Q: The target is an ANTAR domain-containing protein from Streptomyces.

Target sequence: MTTSRVQRPLPDDTRDATADRLQQENTQLQHAVDSHATVDQAIGVLIATHRIPPAAGFEVLREVSQRTNTKLHTVAESVIDWALGQPLPQPVGQKLDAAVAAALAPQGPAHVGQSGVQGLPAV

Starting binder: SLRERVYARLARYAYLYLKANGIEEYSDEELRKVIKEIMKLFGVDPDNEELVERIMEAFRRRYEQ

Here is the predicted structure of the unmutated complex.
Amino acid sequence: MTTSRVQRPLPDDTRDATADRLQQENTQLQHAVDSHATVDQAIGVLIATHRIPPAAGFEVLREVSQRTNTKLHTVAESVIDWALGQPLPQPVGQKLDAAVAAALAPQGPAHVGQSGVQGLPAV
Amino acid sequence: SLRERVYARLARYAYLYLKANGIEEYSDEELRKVIKEIMKLFGVDPDNEELVERIMEAFRRRYEQ
């Protein structure tokens, strides 16, 4: 297999379809673990710096990701780097400030109301 | 096991999403849609229906008792 499109370990091509599926699944789960830890750390930063609960912290990160067209993991890394003394890159910084302000307002969740999770009913 | 921990973690994010959006009542189909979106956010194939069911089971065990 050349490097044209699929990056997977291909020691040979005799492996059955079930083994390939399980290996793809394992790789995805390992990547999810790495991203999960980063997102959890960023939620912790938001709890500590803005006193918002974990659910609101997760939604803040998700909303910023959507509004800036930036992967959730990357937004979370920026928040962690900010806690370590780096400036928040723009436009992430502006969108984060707006999302946190919305989460602290009595009406906040309703006004963040673009569901990035398509297909969910509106509350 | 390690896989069960991943299922529990993804289920937790589905729970956090529901709480953040004030969703207190939902169907199994609605929960499935949330779980699939969480899977997408973390790079897990949302069309892997076996994983979807395992994450749904983890969610029910932890949050719907």

A: Every structure and effect described here comes from a computational prediction, and none is measured.

Q: What does Ala20Val do in the binder's first helix?

A: The predicted effect is strongly negative. Ala20 rests against the target's Ala55 and Glu59, and with valine the model finds no reliable binding arrangement. A branched side chain probably needs more room than this spot offers.

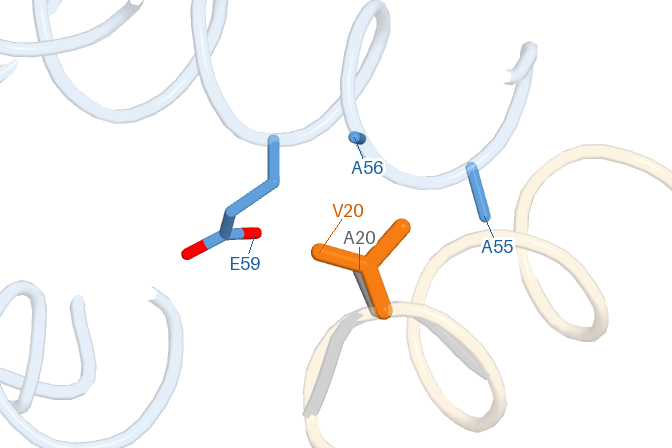
Ala20Val overlaid on the parent's pose near target Ala55 and Glu59, with the old side chain gray, the new one orange and target residues blue. Only one of the repeated predictions is pictured each time, with dashes for its possible hydrogen bonds; only those that persist from model to model count as bonds in the text.

Q: And Ala20Ile + Ile23Trp?

A: This variant is far less likely to bind, by the model, and cannot be placed with confidence. Ile23 is a loop residue with no steady target contact. Crowding at position 20 would fit the valine result, though the tryptophan may contribute.

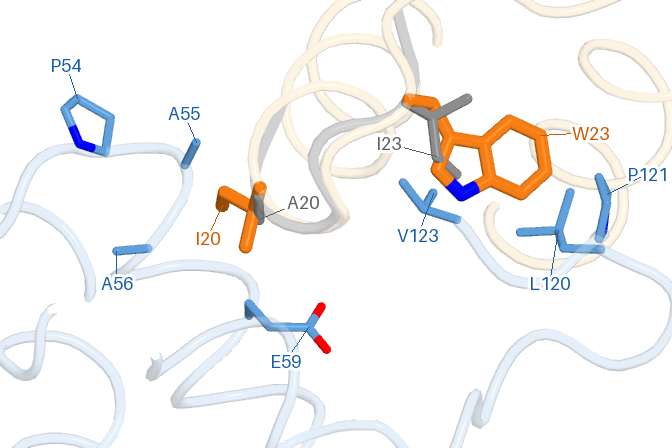
Ala20Ile + Ile23Trp overlaid on the parent's pose, with target Ala55, Glu59 and Leu120.

Q: What about Phe42Ile + Val44Ala?

A: The predicted effect is large and negative, leaving no dependable pose. In the parent, Phe42 of the second helix lies against target Ser35, His36, Val39 and Leu72, while loop residue Val44 only grazes the target. Losing the broad aromatic ring is the likelier cause, but neither replacement is isolated.

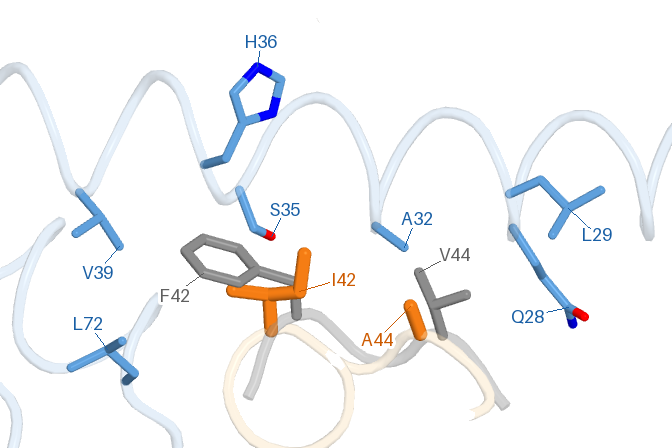
Phe42Ile + Val44Ala beside target Leu29, Ser35, His36, Val39 and Leu72.

Q: How does Arg12Met + Val34Lys fare?

A: By the model, binding becomes much less likely, and the pose is uncertain. Arg12 in the first helix forms a salt bridge with target Asp40, which neutral methionine cannot do. Val34 has no steady target contact, although a lysine there might disturb the binder's own packing.

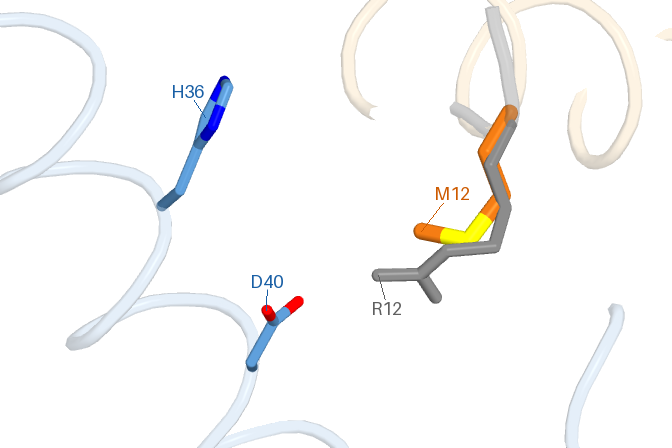
Arg12Met with target His36 and Asp40.

Q: What happens with Asn21Lys + Leu51Ile?

A: The predicted effect is positive, and this variant becomes the parent. Asn21 hardly reaches target Glu59, whereas the longer, positively charged lysine forms a salt bridge with it, despite the like charge of target Arg62 nearby. Position 51, in the third helix, touches target Glu25 with either side chain. The new charge pair plausibly explains the gain, though isoleucine may share in it.

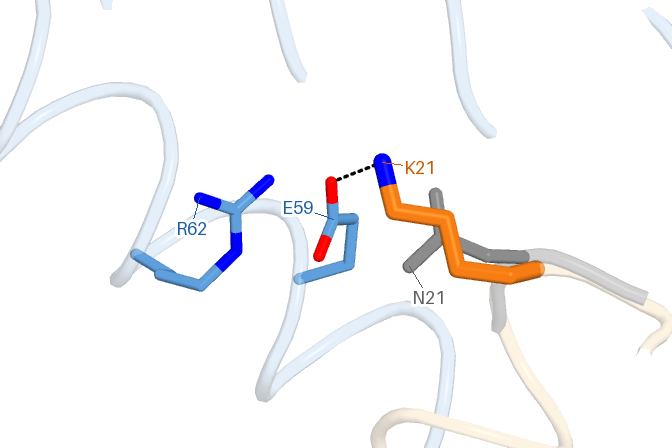
Asn21Lys with target Glu59 and Arg62.

Q: What does Arg12Lys + Tyr13Leu do to this parent?

A: It makes binding far less likely, by the model. Tyr13 nestles against target His36, Val39 and Phe58, and hydrogen-bonds to Asp40 and the His36 backbone. Leucine keeps only the packing with His36 and Phe58, and Lys12 loses the Asp40 salt bridge despite its charge. The binder also shifts, separating its Leu16 from target Phe58 and its Ala20 from target Ala55.

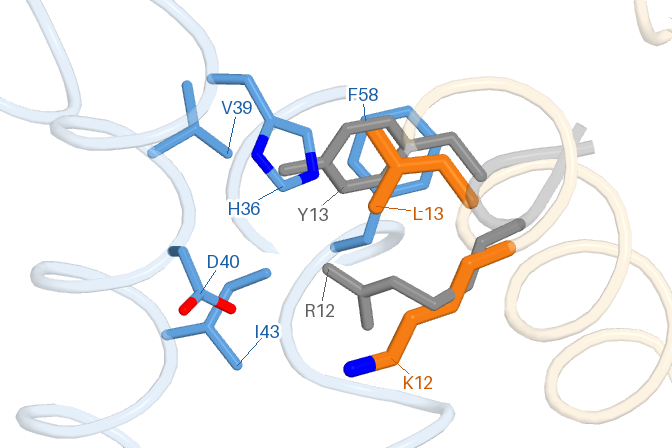
Arg12Lys + Tyr13Leu among target His36, Val39, Asp40 and Phe58.

Q: And Tyr13Thr + Ile51Lys?

A: A strongly negative effect is predicted, with no trustworthy pose. Threonine has a hydroxyl but is probably too short to reproduce tyrosine's hydrogen bonds and packing. The part played by lysine, at a position next to target Glu25, cannot be separated out.

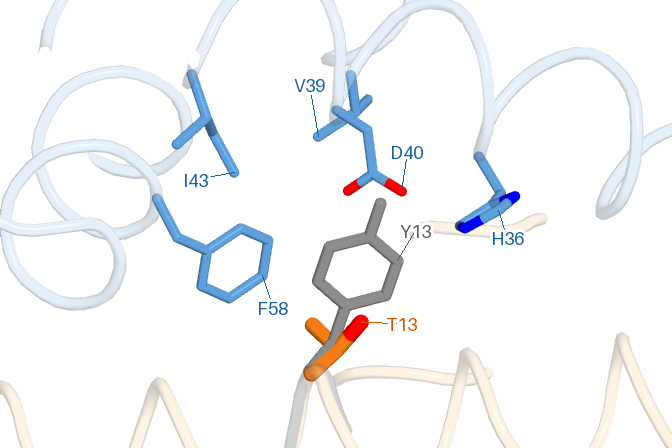
Tyr13Thr overlaid on the parent's pose, with target His36, Val39, Asp40 and Phe58.

Q: What is the prediction for Arg12Asn + Leu41Ile?

A: Binding is much less likely, and the model settles on no clear arrangement. Short, neutral asparagine cannot keep the salt bridge to target Asp40. Leu41, in the second helix, leans on target Arg62 and Leu72, where isoleucine's different branching may fit less well. Either change could be responsible.

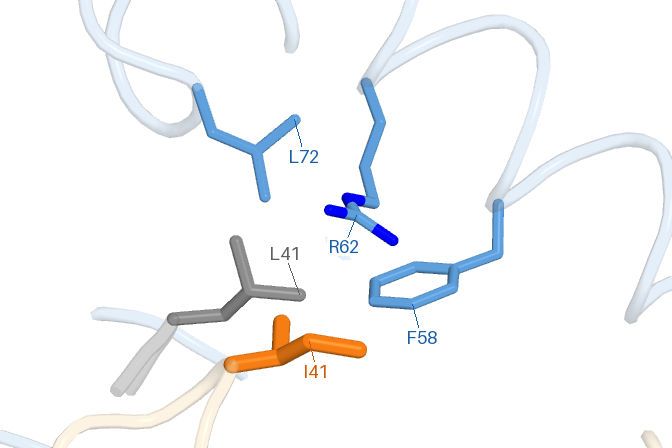
Leu41Ile with target Phe58, Arg62 and Leu72.

Q: How about Leu2Tyr + Leu16Ile, both in the first helix?

A: The predicted effect is strongly negative, and the binder's placement is unresolved. The parent's Leu2 just brushes target Gln30 and Val33, while its Leu16 sits against Ala55 and Phe58. Branching next to the backbone may suit position 16 poorly, or tyrosine may be awkward at position 2.

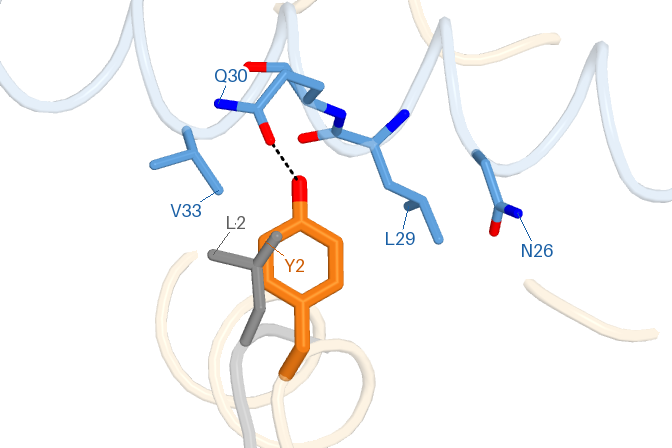
Leu2Tyr near target Asn26, Leu29, Gln30 and Val33.

Q: What does Lys19Gln do alone?

A: Its predicted effect is neutral, so the parent stays. Lys19, in the first helix, rests on target Ala55, and glutamine touches that residue more lightly. Neither this contact nor the positive charge seems to matter much.

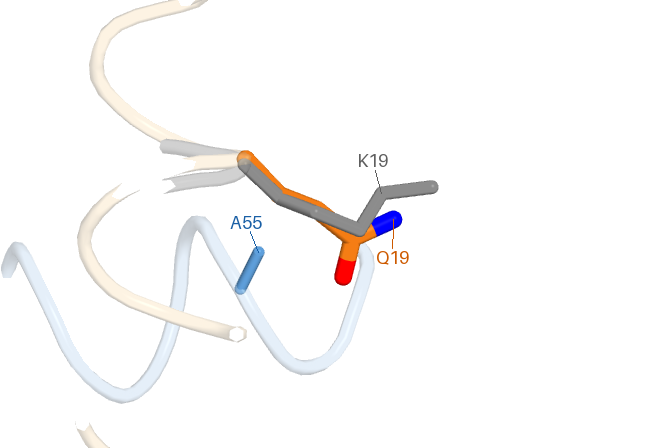
Lys19Gln beside target Ala55.

Q: And Arg5Met + Val34Ile?

A: This variant is more likely to bind, by the model, and both replacements carry forward. Arg5 in the first helix has no steady partner, but methionine lies against target Val33, a good match of nonpolar side chains. Position 34 still makes no steady target contact, and binder Lys21 gains a salt bridge with target Glu63. The methionine contact is a reasonable explanation, though Ile34 could help indirectly.

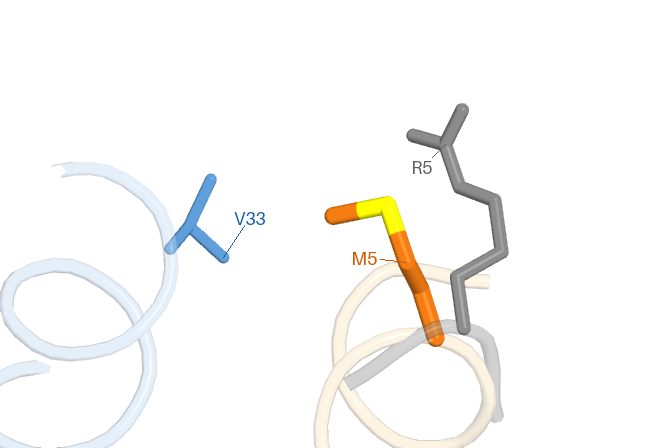
Arg5Met beside target Val33.

Q: What follows from Asn48Asp, in the loop before the third helix?

A: A large negative effect is predicted. Asn48 hydrogen-bonds to target Glu25, and aspartate trades that donor for a negative charge close to the same glutamate. It gains a salt bridge with target Arg21, which apparently fails to offset the repulsion. Binder Arg9 also loses its hydrogen bond to target His36, and binder Val44 its contact with Leu29.

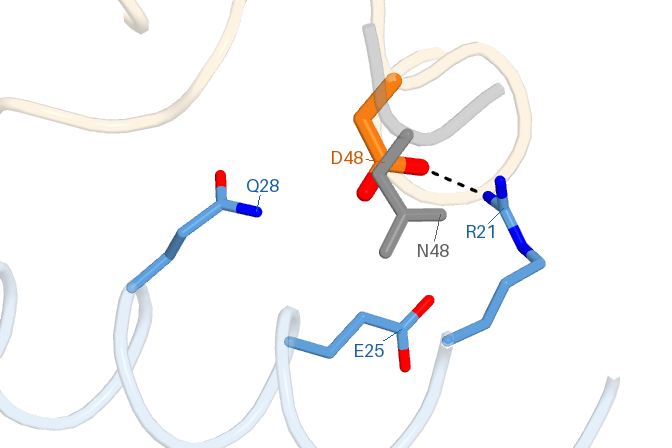
Asn48Asp with target Arg21, Glu25 and Gln28.

Q: How does Leu2Phe + Phe42Asp compare with the parent?

A: It is less likely to bind, by the model. Aspartate hydrogen-bonds to target His36 but gives up the ring's packing, including that on Val39, Phe58 and Leu72. The pose shifts, with binder Phe2 adding target Leu29 to its contacts and binder Val6 gaining Ala32 and Val33. A charge in a largely nonpolar site probably costs more than these additions return.

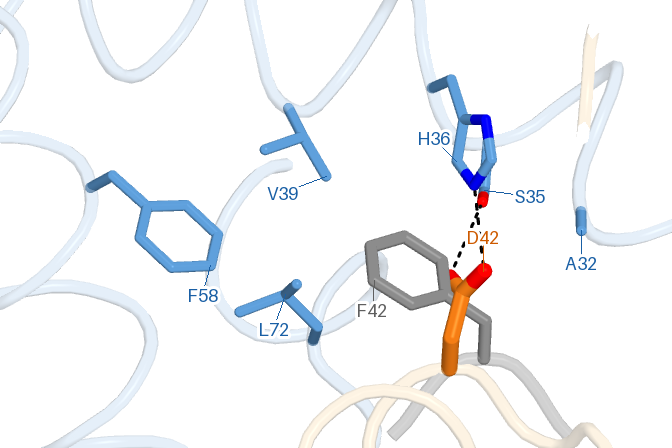
Phe42Asp among target His36, Val39, Phe58 and Leu72.

Q: What about Leu16Asn?

A: Here the predicted effect is strongly negative. In this parent Leu16 covers target Pro54, Ala55 and Phe58, while asparagine retains only Ala55. A polar amide seems a poor match for this nonpolar patch.

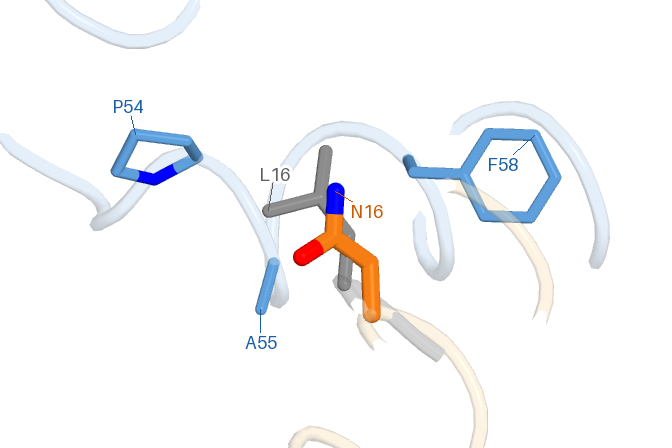
Leu16Asn with target Pro54, Ala55 and Phe58.

Q: And Arg9Ile, in the first helix?

A: The model makes this variant more likely to bind, and it becomes the parent. Arg9 both lies against target His36 and hydrogen-bonds to it; isoleucine keeps just the packing. Elsewhere, binder Leu2 gains target Leu29, and binder Glu50 is no longer close to the like charge of target Glu25, although the binder loses its Pro54 contact and Glu63 salt bridge. A compact nonpolar side chain may suit the histidine ring better, but these mixed changes leave the reason unsettled.

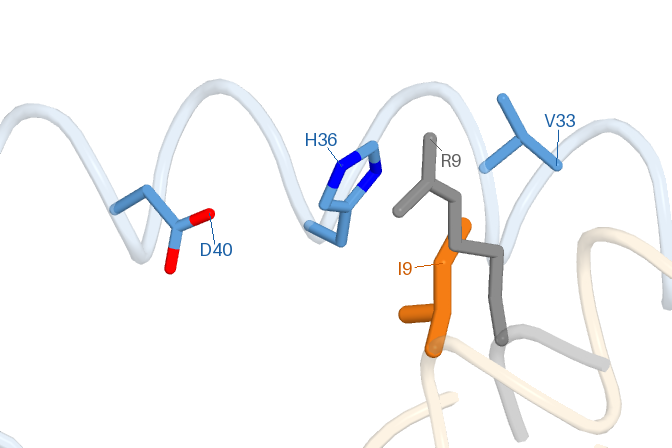
Arg9Ile with target Val33, His36 and Asp40.

Q: What do the binder replacements Leu16Ala + Glu25Gln do?

A: Predicted binding is essentially unchanged, and neither is kept. Alanine still touches target Ala55 and Phe58, binder Tyr17 gains contact with target Glu59, and the binder's loop position 25 has no steady target contact either way. This suggests that asparagine's problem at position 16 is its polarity or weaker preference for helices, more than lost bulk.

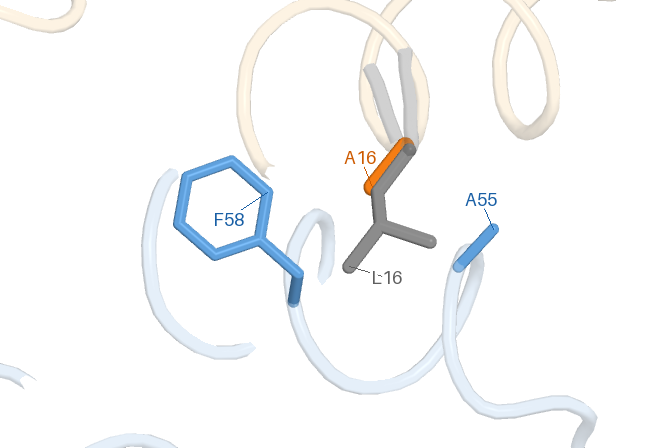
Leu16Ala beside target Ala55 and Phe58.

Q: How does Lys19Trp + Ala20Asn turn out?

A: Binding is far less likely, by the model. Tryptophan reaches target Ala55 and Pro121, where lysine only skims Ala55. Asparagine still touches target Glu59 but swaps alanine's packing on Ala55 for a hydrogen bond to its backbone. These contacts do not explain the drop, though it agrees with the other variants that enlarge position 20.

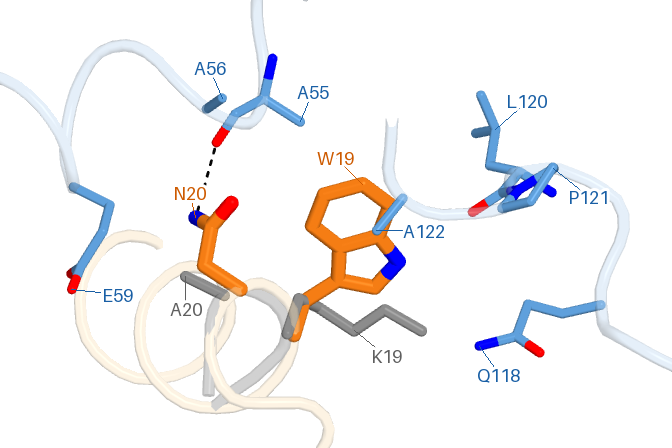
Lys19Trp + Ala20Asn with the parent overlaid on the new pose, near target Ala55, Glu59 and Pro121.

Q: What is the effect of Arg12Gly?

A: It is predicted to be negative. The salt bridge to target Asp40 disappears, and binder Phe42 loses contact with target His36, although binder Tyr13 gains a hydrogen bond to that histidine. This single replacement supports a role for the arginine, with the caveat that glycine can also loosen a helix.

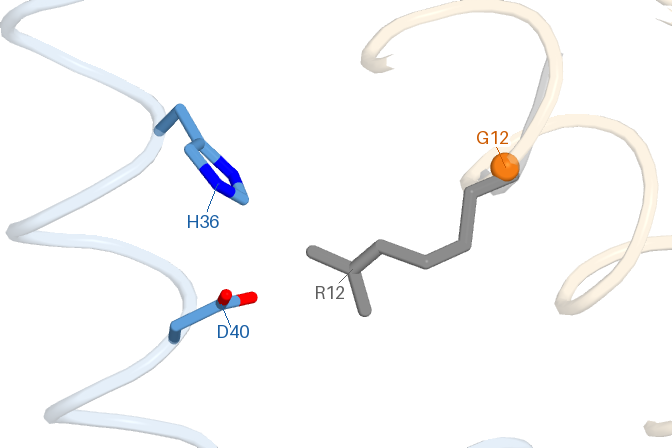
Arg12Gly with target His36 and Asp40.

Q: And Tyr13Phe + Phe42Tyr?

A: The predicted effect is large and negative. Phe13 preserves the ring's packing but cannot hydrogen-bond to target Asp40 or the His36 backbone. Tyr42 brings a hydroxyl into a mostly nonpolar site and loses target Phe58, while binder Arg3 loses its hydrogen bond to target Asn26. Which ring carries the hydroxyl appears to matter, though either replacement could dominate.

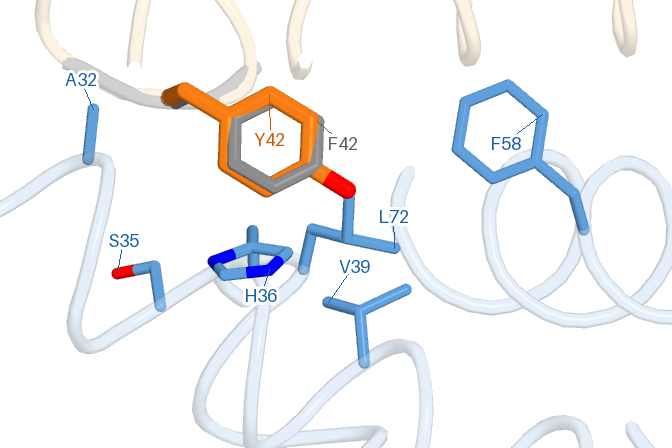
Phe42Tyr among target Ser35, His36, Val39, Phe58 and Leu72.

Q: Which design comes out best overall?

A: The one carrying Arg5Met + Arg9Ile + Asn21Lys + Val34Ile + Leu51Ile. By the model, it is far more likely to bind than the starting binder, and its interface is predicted with confidence.

Final binder: SLREMVYAILARYAYLYLKAKGIEEYSDEELRKIIKEIMKLFGVDPDNEEIVERIMEAFRRRYEQ

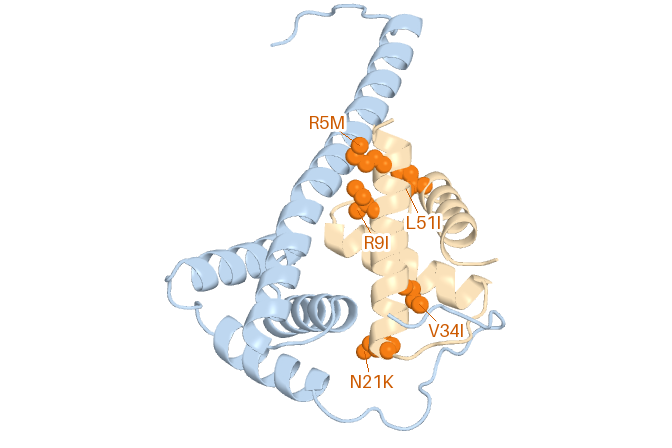
The final complex, with the target pale blue, the binder pale orange and the side chains that differ from the start as orange spheres.

Q: What does this target want from a binder?

A: The predictions favor an aromatic core against target His36, Val39 and Phe58: tyrosine at binder position 13, able to hydrogen-bond to Asp40 and the His36 backbone, and phenylalanine at 42, reaching Leu72. Around it, they favor partners for the target's acidic residues, with Arg12 for Asp40, Lys21 for Glu59 and Asn48 for Glu25. Nonpolar side chains suit the first helix at position 5 against target Val33, at 9 against His36, and at 16, as leucine or alanine, against Ala55 and Phe58. Position 20 does best as a small alanine. The evidence for positions 5, 13, 21 and 42 comes only from paired replacements.

The predictions argue against enlarging position 20, removing Arg12, or placing asparagine at 16 or a negative charge at 48. Every variant that alters Tyr13 or Phe42 is also predicted to bind less well, even when both rings remain.